# Editing a nanobody against a DUF493 protein

The target is a DUF493 domain-containing protein from Spirochaetota.

Target sequence: MASDKPFGDAAIEFPVAFELRIIYTLASGATLEEDAMRILLASHAQPSRPMALPAPGVKYGRLSIPVTFNDSESMHAAYAALGALPCVKAVM

Starting nanobody, numbered sequentially rather than by an antibody scheme: QVQLQESGGGLVQAGGSLRLSCAASGTISNVNSTGWYRQAPGKERELVASILKSGSTFYADSVKGRFTISRDNAKNTVYLQMNSLKPEDTAVYYCAVIEVIYVGGKVIYFYWGQGTQVTVSS

A model of the two together, with the target as the first chain:
Amino acid sequence: MASDKPFGDAAIEFPVAFELRIIYTLASGATLEEDAMRILLASHAQPSRPMALPAPGVKYGRLSIPVTFNDSESMHAAYAALGALPCVKAVM
Amino acid sequence: QVQLQESGGGLVQAGGSLRLSCAASGTISNVNSTGWYRQAPGKERELVASILKSGSTFYADSVKGRFTISRDNAKNTVYLQMNSLKPEDTAVYYCAVIEVIYVGGKVIYFYWGQGTQVTVSS
């Protein structure tokens, strides 16, 4: 997992739409966008087109994915699966 | 400290149109999205449409092609244009602003409006 606790303890209302962000190593991230979209769709989330965000240096990238999640279990499962990708440093 | 005021609801015949407005007053520093939700009697609240900070939009399958969400940042207002209305669109429509803050993890806050009634007669 890229993070031990991606969410705080406050209850979240669902469905919710927000911009999910992924920090990843560029050297091993060639398929990240495709892998992330597959994981989100398999988790029954409703993602939109990913966008690369500016990042300092040449080692890490930042990916933003607009997404709607329908429930807490699906959202946490998606975060865990994204964090398990080898190139991923954090899912935010 | 933020207040949301919905307007534009009312009674309309099937096939008609309405434009909902959600005007925000007060201060939210980290708005990530604004969404329209609806709740019909005896049903759970559902997300109808959202517009995210990036400009990306989401629509429920039941409204795709008929509803359009848009934002006017100068007026701090989000709109929902509802065309080709059907009786099943009858509900109280709520505006919600979603603030995202990172404090040892992601925390998501909802700020809700009071709701505006939309009634579509056949």
């Amino acid at each position: 997992m890229a993070s031990d606790k991606p969410f705080g303890d406050a209850a979240i209302e669902f469905p919710v739409a927000f911009e999910l962000r992924i920090i990843y190593t560029l050297a091993s991230g060639a398929t990240l966008e495709e892998d992330a979209m597959r994981i989100l769709l398999a988790s029954h989330a409703q993602p939109s087109r990913p966008m690369a965000l500016p990042a300092p240096g040449v080692k890490y990238g930042r990916l933003s994915i607009p997404v709607t999640f329908n429930d807490s279990e699906s959202m946490h499962a998606a975060y865990a699966a994204l964090g398990a990708l080898p190139c991923v440093k954090a899912v935010m | 400290q933020v207040q949301l005021q919905e307007s534009g609801g009312g009674l309309v015949q099937a096939g008609g149109s309405l434009r909902l407005s959600c005007a925000a007053s007060g201060t939210i520093s980290n708005v990530n999205s604004t969404g329209w939700y609806r709740q019909a009697p005896g049903k759970e609240r559902e997300l109808v449409a959202s517009i995210l900070k990036s400009g990306s939009t989401f629509y429920a399958d039941s409204v795709k092609g008929r509803f359009t969400i848009s934002r006017d940042n100068a007026k701090n207002t989000v709109y929902l244009q509802m065309n080709s209305l059907k009786p099943e669109d009858t509900a109280v429509y709520y505006c919600a602003v979603i603030e995202v803050i990172y404090v040892g993890g992601k925390v998501i806050y909802f700020y809700w409006g009071q709701g505006t009634q939309v009634t579509v007669s056949s």

Every structure, gain, loss and neutral result here is computed rather than measured.

## Mutant 1: F58T

As a result of F58T, much predicted affinity is lost. In the starting design, F58 of CDR2 rests against target Q46 and T68. Threonine may be too short to reach them, though the mutant has no reliable pose to inspect. The starting design remains the current lead.

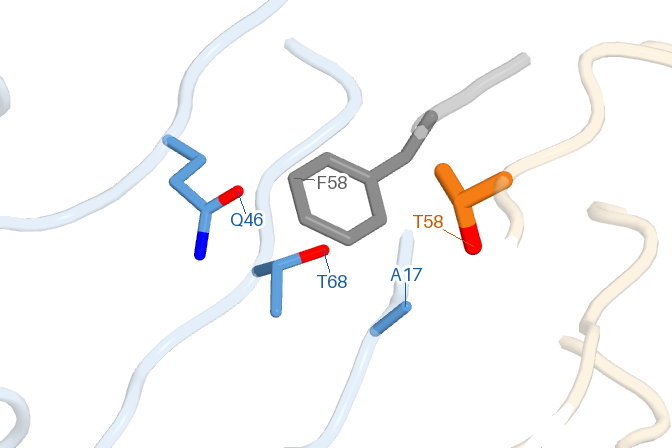
F58T beside target A17, Q46 and T68, with the old side chain gray, the new one orange and target residues blue. Throughout, dashed lines are the polar contacts of just the one model drawn; the text counts only contacts that most of the models share.

## Mutant 2: F58T+Y102E+V107I

Binding-wise, the F58T+Y102E+V107I variant is predicted to be severely impaired. In the lead's CDR3, Y102 lies against target M92, while V107 grazes target G8 and A10. No dependable complex emerges, but F58T alone does similar damage, so we learn little about the other edits.

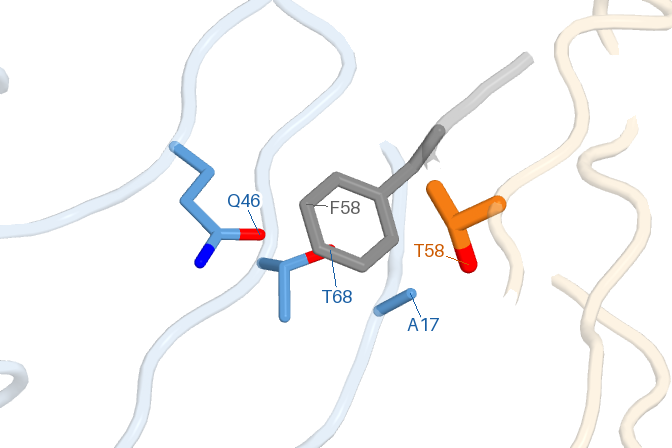
The F58T edit of this combination, near target A17, Q46 and T68.

## Mutant 3: L52F+Y102E+V107I

Introducing L52F+Y102E+V107I into the binder raises its predicted affinity. L52 in CDR2 contacts the target strand residues F18, E19 and P66; phenylalanine keeps these and adds A17 and V67, suggesting that a broad ring covers this surface better. Binder E102 still meets target M92, and I107 now leans on target F7.

Elsewhere, binder R45 gains a salt bridge to target E13, while binder K106 loses its hydrogen bond to target Y79. No edit can take sole credit, and all three carry forward in the current lead.

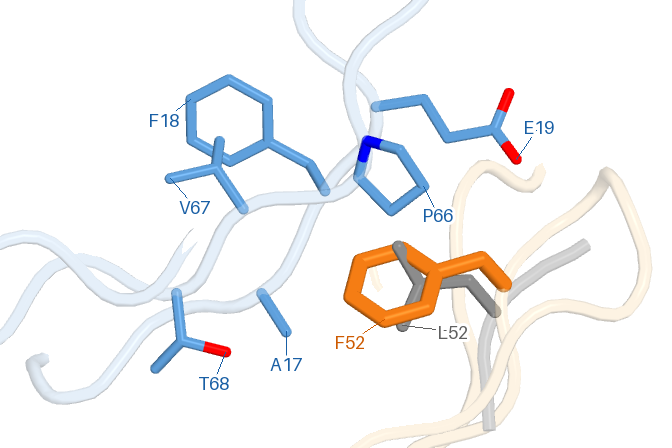
L52F among target A17, F18, E19, P66 and V67.

## Mutant 4: S33H+I98L+F110G

For the S33H+I98L+F110G variant, modelled binding deteriorates sharply. In the lead, S33 of CDR1 hydrogen-bonds to the backbone of target A17. In CDR3, I98 touches target V16, and F110 covers target E13 and V16. Glycine removes that ring and histidine may crowd the strand, but without a credible pose the cause stays open.

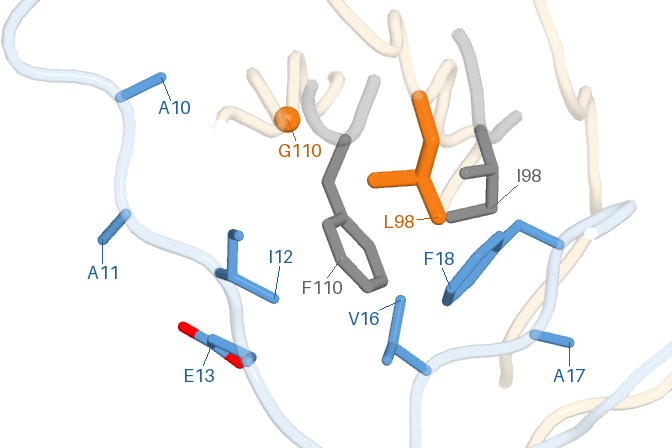
I98L and F110G near target I12, E13, V16 and F18.

## Mutant 5: F58D

Per the model, F58D greatly lowers affinity for the target. The ring that lies against target Q46 gives way to a short, negatively charged side chain, and the binder's placement becomes uncertain. Aspartate may share threonine's lack of reach, and its charge is costly to remove from water.

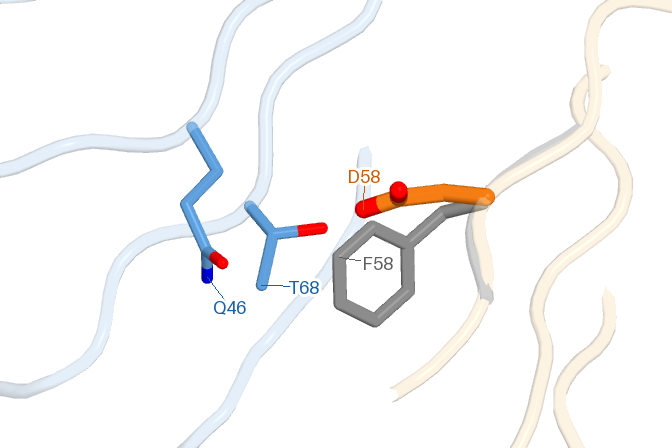
F58D overlaid on the lead's pose, with target Q46 and T68.

## Mutant 6: S54N+T57V+I98F

As a result of S54N+T57V+I98F, computed affinity falls steeply. S54 in CDR2 hydrogen-bonds to target E19 through both backbone and side chain, and touches target M51. Binder T57 only brushes target S48, while I98 meets target V16. Larger residues at 54 or 98 could disturb this fit, although no trustworthy structure shows how.

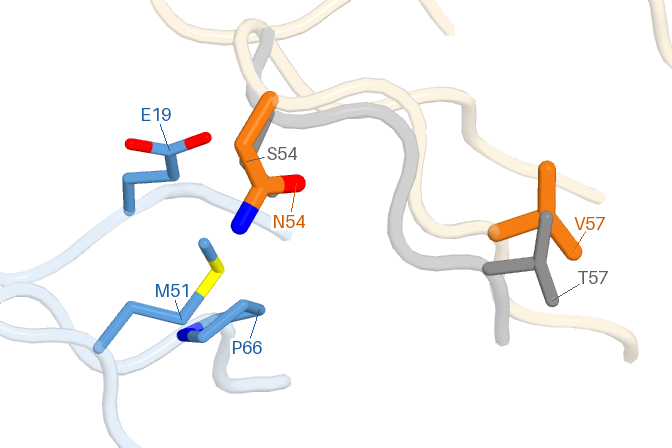
S54N and T57V with target E19, M51 and P66.

## Mutant 7: F52Y

Binding-wise, the F52Y variant is expected to be badly impaired. The only addition is a hydroxyl on the ring that covers target A17, F18, E19, P66 and V67, yet the binder no longer docks convincingly. A reasonable inference is that this patch lacks either room or a hydrogen-bonding partner for it.

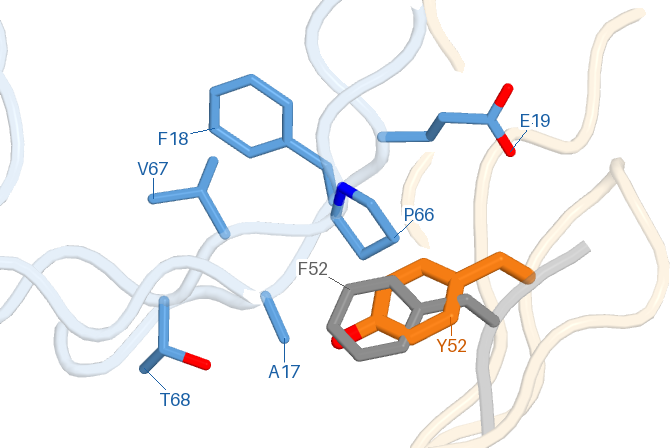
F52Y against target A17, F18, E19, P66 and V67.

## Mutant 8: S54L+F58M+I98R

Introducing S54L+F58M+I98R lowers predicted affinity by a wide margin. Leucine lacks the hydroxyl that S54 offers target E19, methionine replaces the ring beside target Q46, and arginine brings charge to a position facing nonpolar target V16. Any of these could hurt, and the bound arrangement is too uncertain to distinguish them.

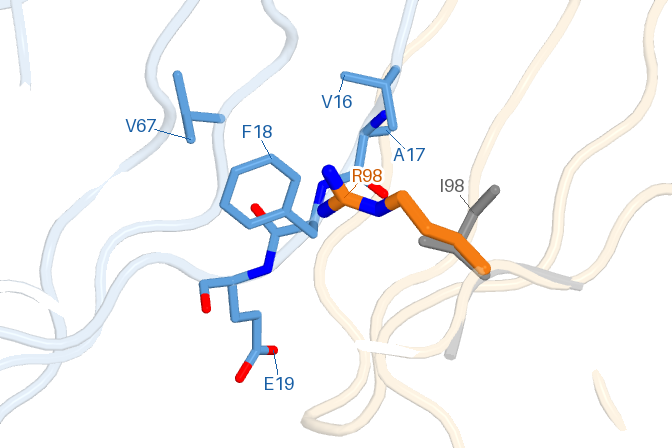
I98R superimposed on the lead's pose, near target V16, A17 and F18.

## Mutant 9: S33L+I107Y+Y109R

For the S33L+I107Y+Y109R variant, computed binding deteriorates greatly. In the lead, S33 bonds to the backbone of target A17, I107 contacts target F7, and Y109 of CDR3 skims target K5. The new contacts cannot be assigned reliably. Losing the small, polar serine is a plausible cause, but it is never tested alone.

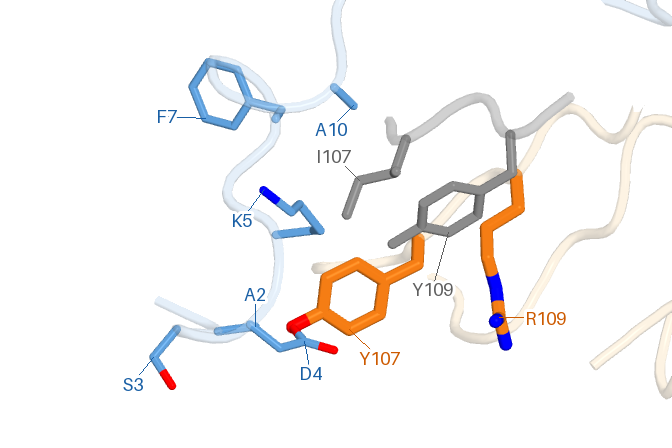
I107Y and Y109R laid onto the lead's pose, with target K5, F7 and A10.

## Mutant 10: K106P

Per the model, K106P boosts affinity for the target. K106 in CDR3 lies against target F18 and Y79. Proline instead nestles against target F7, Y79 and M92, with a backbone-to-backbone hydrogen bond to F7. Its compact, uncharged ring probably suits these aromatic and nonpolar neighbors, and may also steady the loop.

Binder R45, I107 and Y109 gain packing against target E13, G8 and A10, respectively. Binder Y37 loses packing with target P15, and W112 loses its hydrogen bond to target E13. K106P joins the current lead.

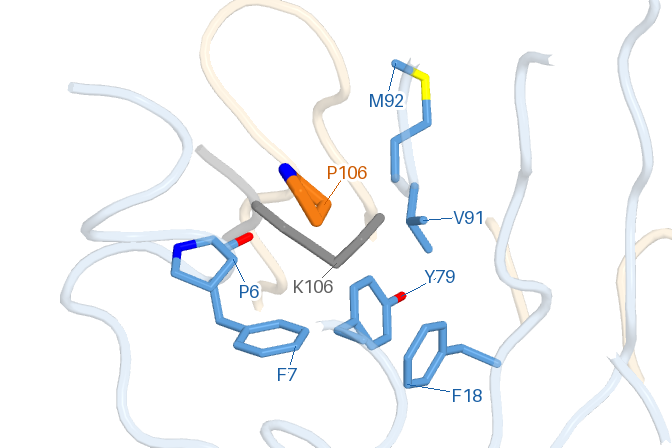
K106P among target F7, F18, Y79 and M92.

## Mutant 11: F52L+K53R+I101V

As a result of F52L+K53R+I101V, predicted affinity drops. Returning to leucine gives up target V67. Arginine at CDR2 position 53, like lysine, holds a positive charge near target R21, and CDR3 position 101 makes no lasting contact either way. Binder F58 also loses target Q46, while I108 gains target M75. The result fits a preference for phenylalanine at 52 without isolating it.

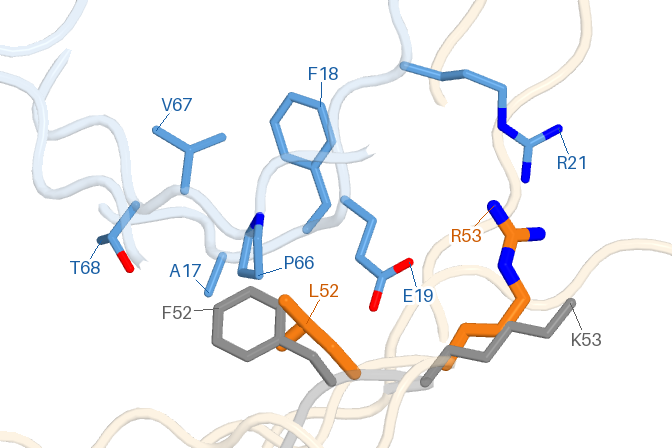
F52L and K53R near target F18, R21, P66 and V67.

## Mutant 12: N32F+I98Y+G105D

Binding-wise, the N32F+I98Y+G105D variant is heavily impaired in the model. N32 of CDR1 fits against target F18 and E19 and hydrogen-bonds to the E19 backbone, which a phenylalanine side chain cannot do. Binder I98 now only grazes target V16, A17 and F18, and G105 has no steady partner. Added bulk or an altered CDR3 shape might also matter, but no clear binding mode emerges.

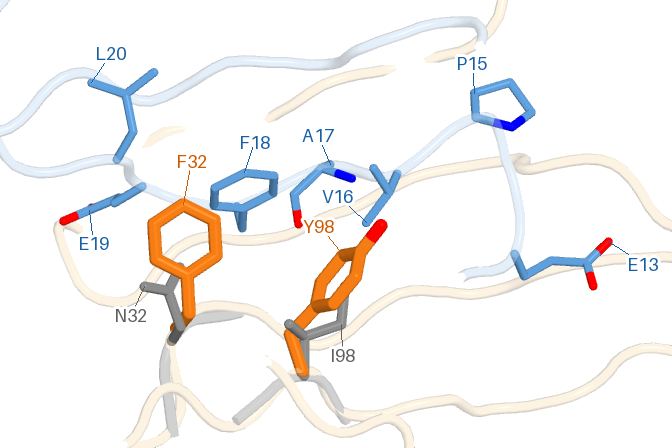
N32F and I98Y placed on the lead's pose, beside target V16, A17, F18 and E19.

## Mutant 13: S56G+F58L+I107G

Introducing S56G+F58L+I107G strongly lowers expected affinity. Each side chain shrinks. CDR2 position 56 loses target P66; position 58 trades packing against target Q46 and T68 for glancing contact with A17 and T68; and position 107 leaves target G8, scarcely reaching P6.

The interface also shifts. Binder Y37 and L47 lose their interactions with target P15, Y37 engages target V16 and A17, and S33 replaces N32 against target F18. Together, the smaller residues seem to unseat the binder.

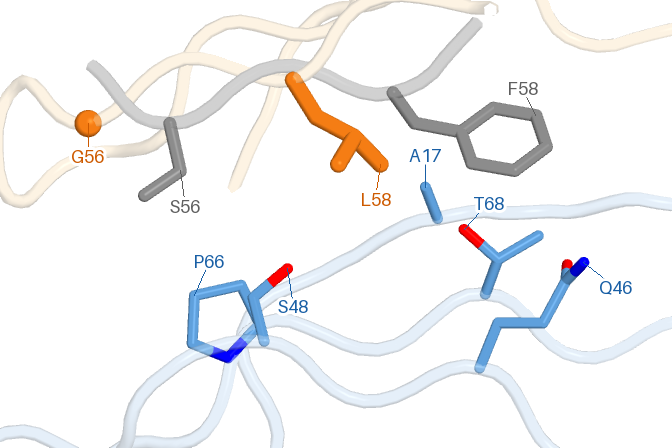
F58L and S56G with target A17, Q46, P66 and T68.

## Mutant 14: Y109R

For the Y109R variant, predicted binding persists essentially unchanged. Y109 rests on target A10, whereas arginine finds no stable partner; meanwhile, binder I108 picks up target M75. The A10 contact appears dispensable, which hints that the other edits caused the loss in mutant 9, albeit on an earlier lead. The current lead keeps Y109.

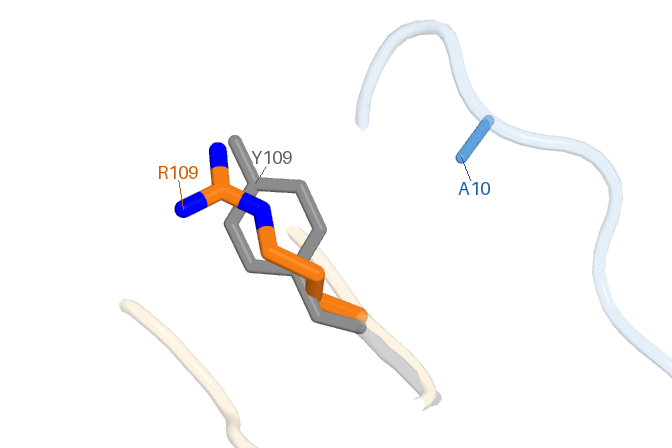
Y109R beside target A10.

## Mutant 15: S54K+P106I+Y109F

Per the model, S54K+P106I+Y109F drastically lowers affinity. The edits remove the serine hydroxyl bonded to target E19, replace the proline against target F7, Y79 and M92, and trim the tyrosine beside target A10. The resulting pose is unreliable. Since 109 tolerates arginine, suspicion falls mainly on 54 and 106.

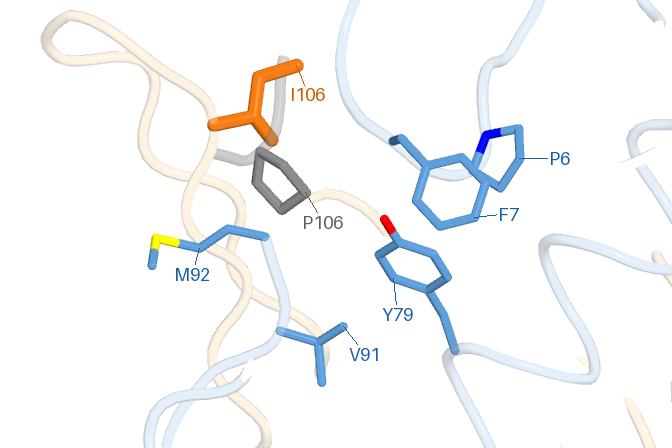
P106I near target F7, Y79 and M92.

## Mutant 16: F58Q

As a result of F58Q, predicted affinity is gained. Where phenylalanine simply lies against target Q46 and T68, glutamine hydrogen-bonds to the backbone of Q46 and to target S48 and T68.

Polarity alone cannot explain this, because threonine and aspartate fare poorly on earlier leads. Glutamine probably combines sufficient reach with a neutral amide that both donates and accepts hydrogen bonds. F58Q enters the current lead.

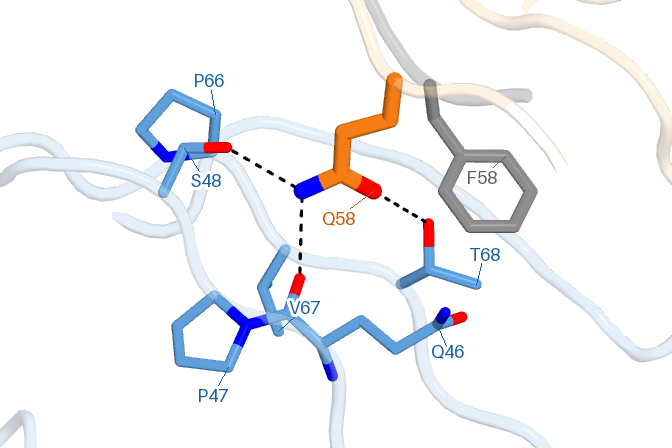
F58Q with target Q46, S48 and T68.

## Mutant 17: I107F

Binding-wise, the I107F variant is predicted to be about unchanged. I107 sits against target G8, while phenylalanine only brushes target P6 and F7. The larger ring apparently finds no pocket along this loop, and the current lead retains isoleucine.

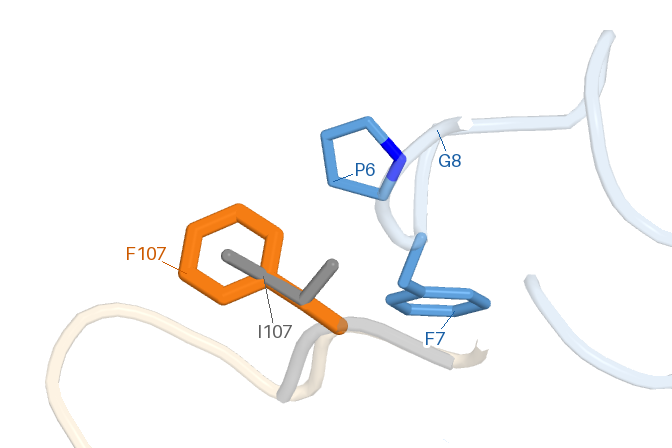
I107F alongside target P6, F7 and G8.

## The resulting design

The best design carries L52F+F58Q+Y102E+K106P+V107I. It has a confidently modelled interface and is predicted to bind far better than the starting nanobody.

Final sequence: QVQLQESGGGLVQAGGSLRLSCAASGTISNVNSTGWYRQAPGKERELVASIFKSGSTQYADSVKGRFTISRDNAKNTVYLQMNSLKPEDTAVYYCAVIEVIEVGGPIIYFYWGQGTQVTVSS

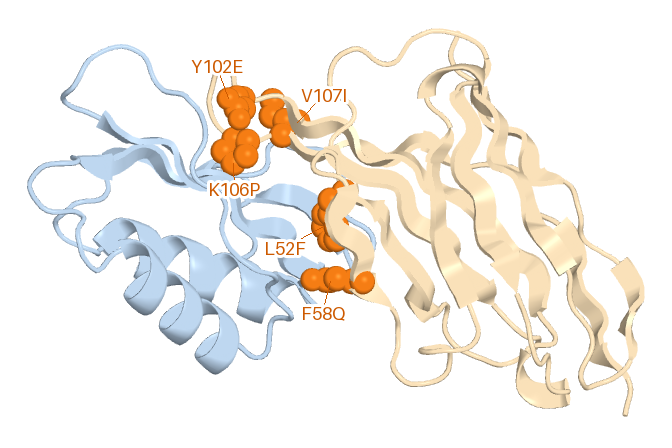
The whole complex, with the target pale blue, the binder pale orange and the side chains that differ from the start as orange spheres.

## What this target wants from a binder

Along the target strand from A17 to E19, the predictions favor keeping small hydrogen-bonding residues at binder N32, S33 and S54, although these change only in combinations. Beside them, they favor phenylalanine at 52 over target F18 and P66, and a long, neutral amide at 58 facing target Q46, S48 and T68.

In CDR3, they favor proline at 106 against target F7, Y79 and M92. The best model also has nonpolar V100, I108 and F110 covering target I12, V16 and F18, and E102 forming a salt bridge with target R21. The framework contributes too: Y37 and L47 hold target P15, while R45 and W112 engage target E13. Binder positions 107 and 109 allow some variation.

The clearest things to avoid, by these predictions, are tyrosine at 52 and short polar or acidic residues at 58. Combinations that enlarge 32, 33 or 54, replace I98, or cut contacting side chains back to glycine are also disfavored, though the share of each edit is unresolved.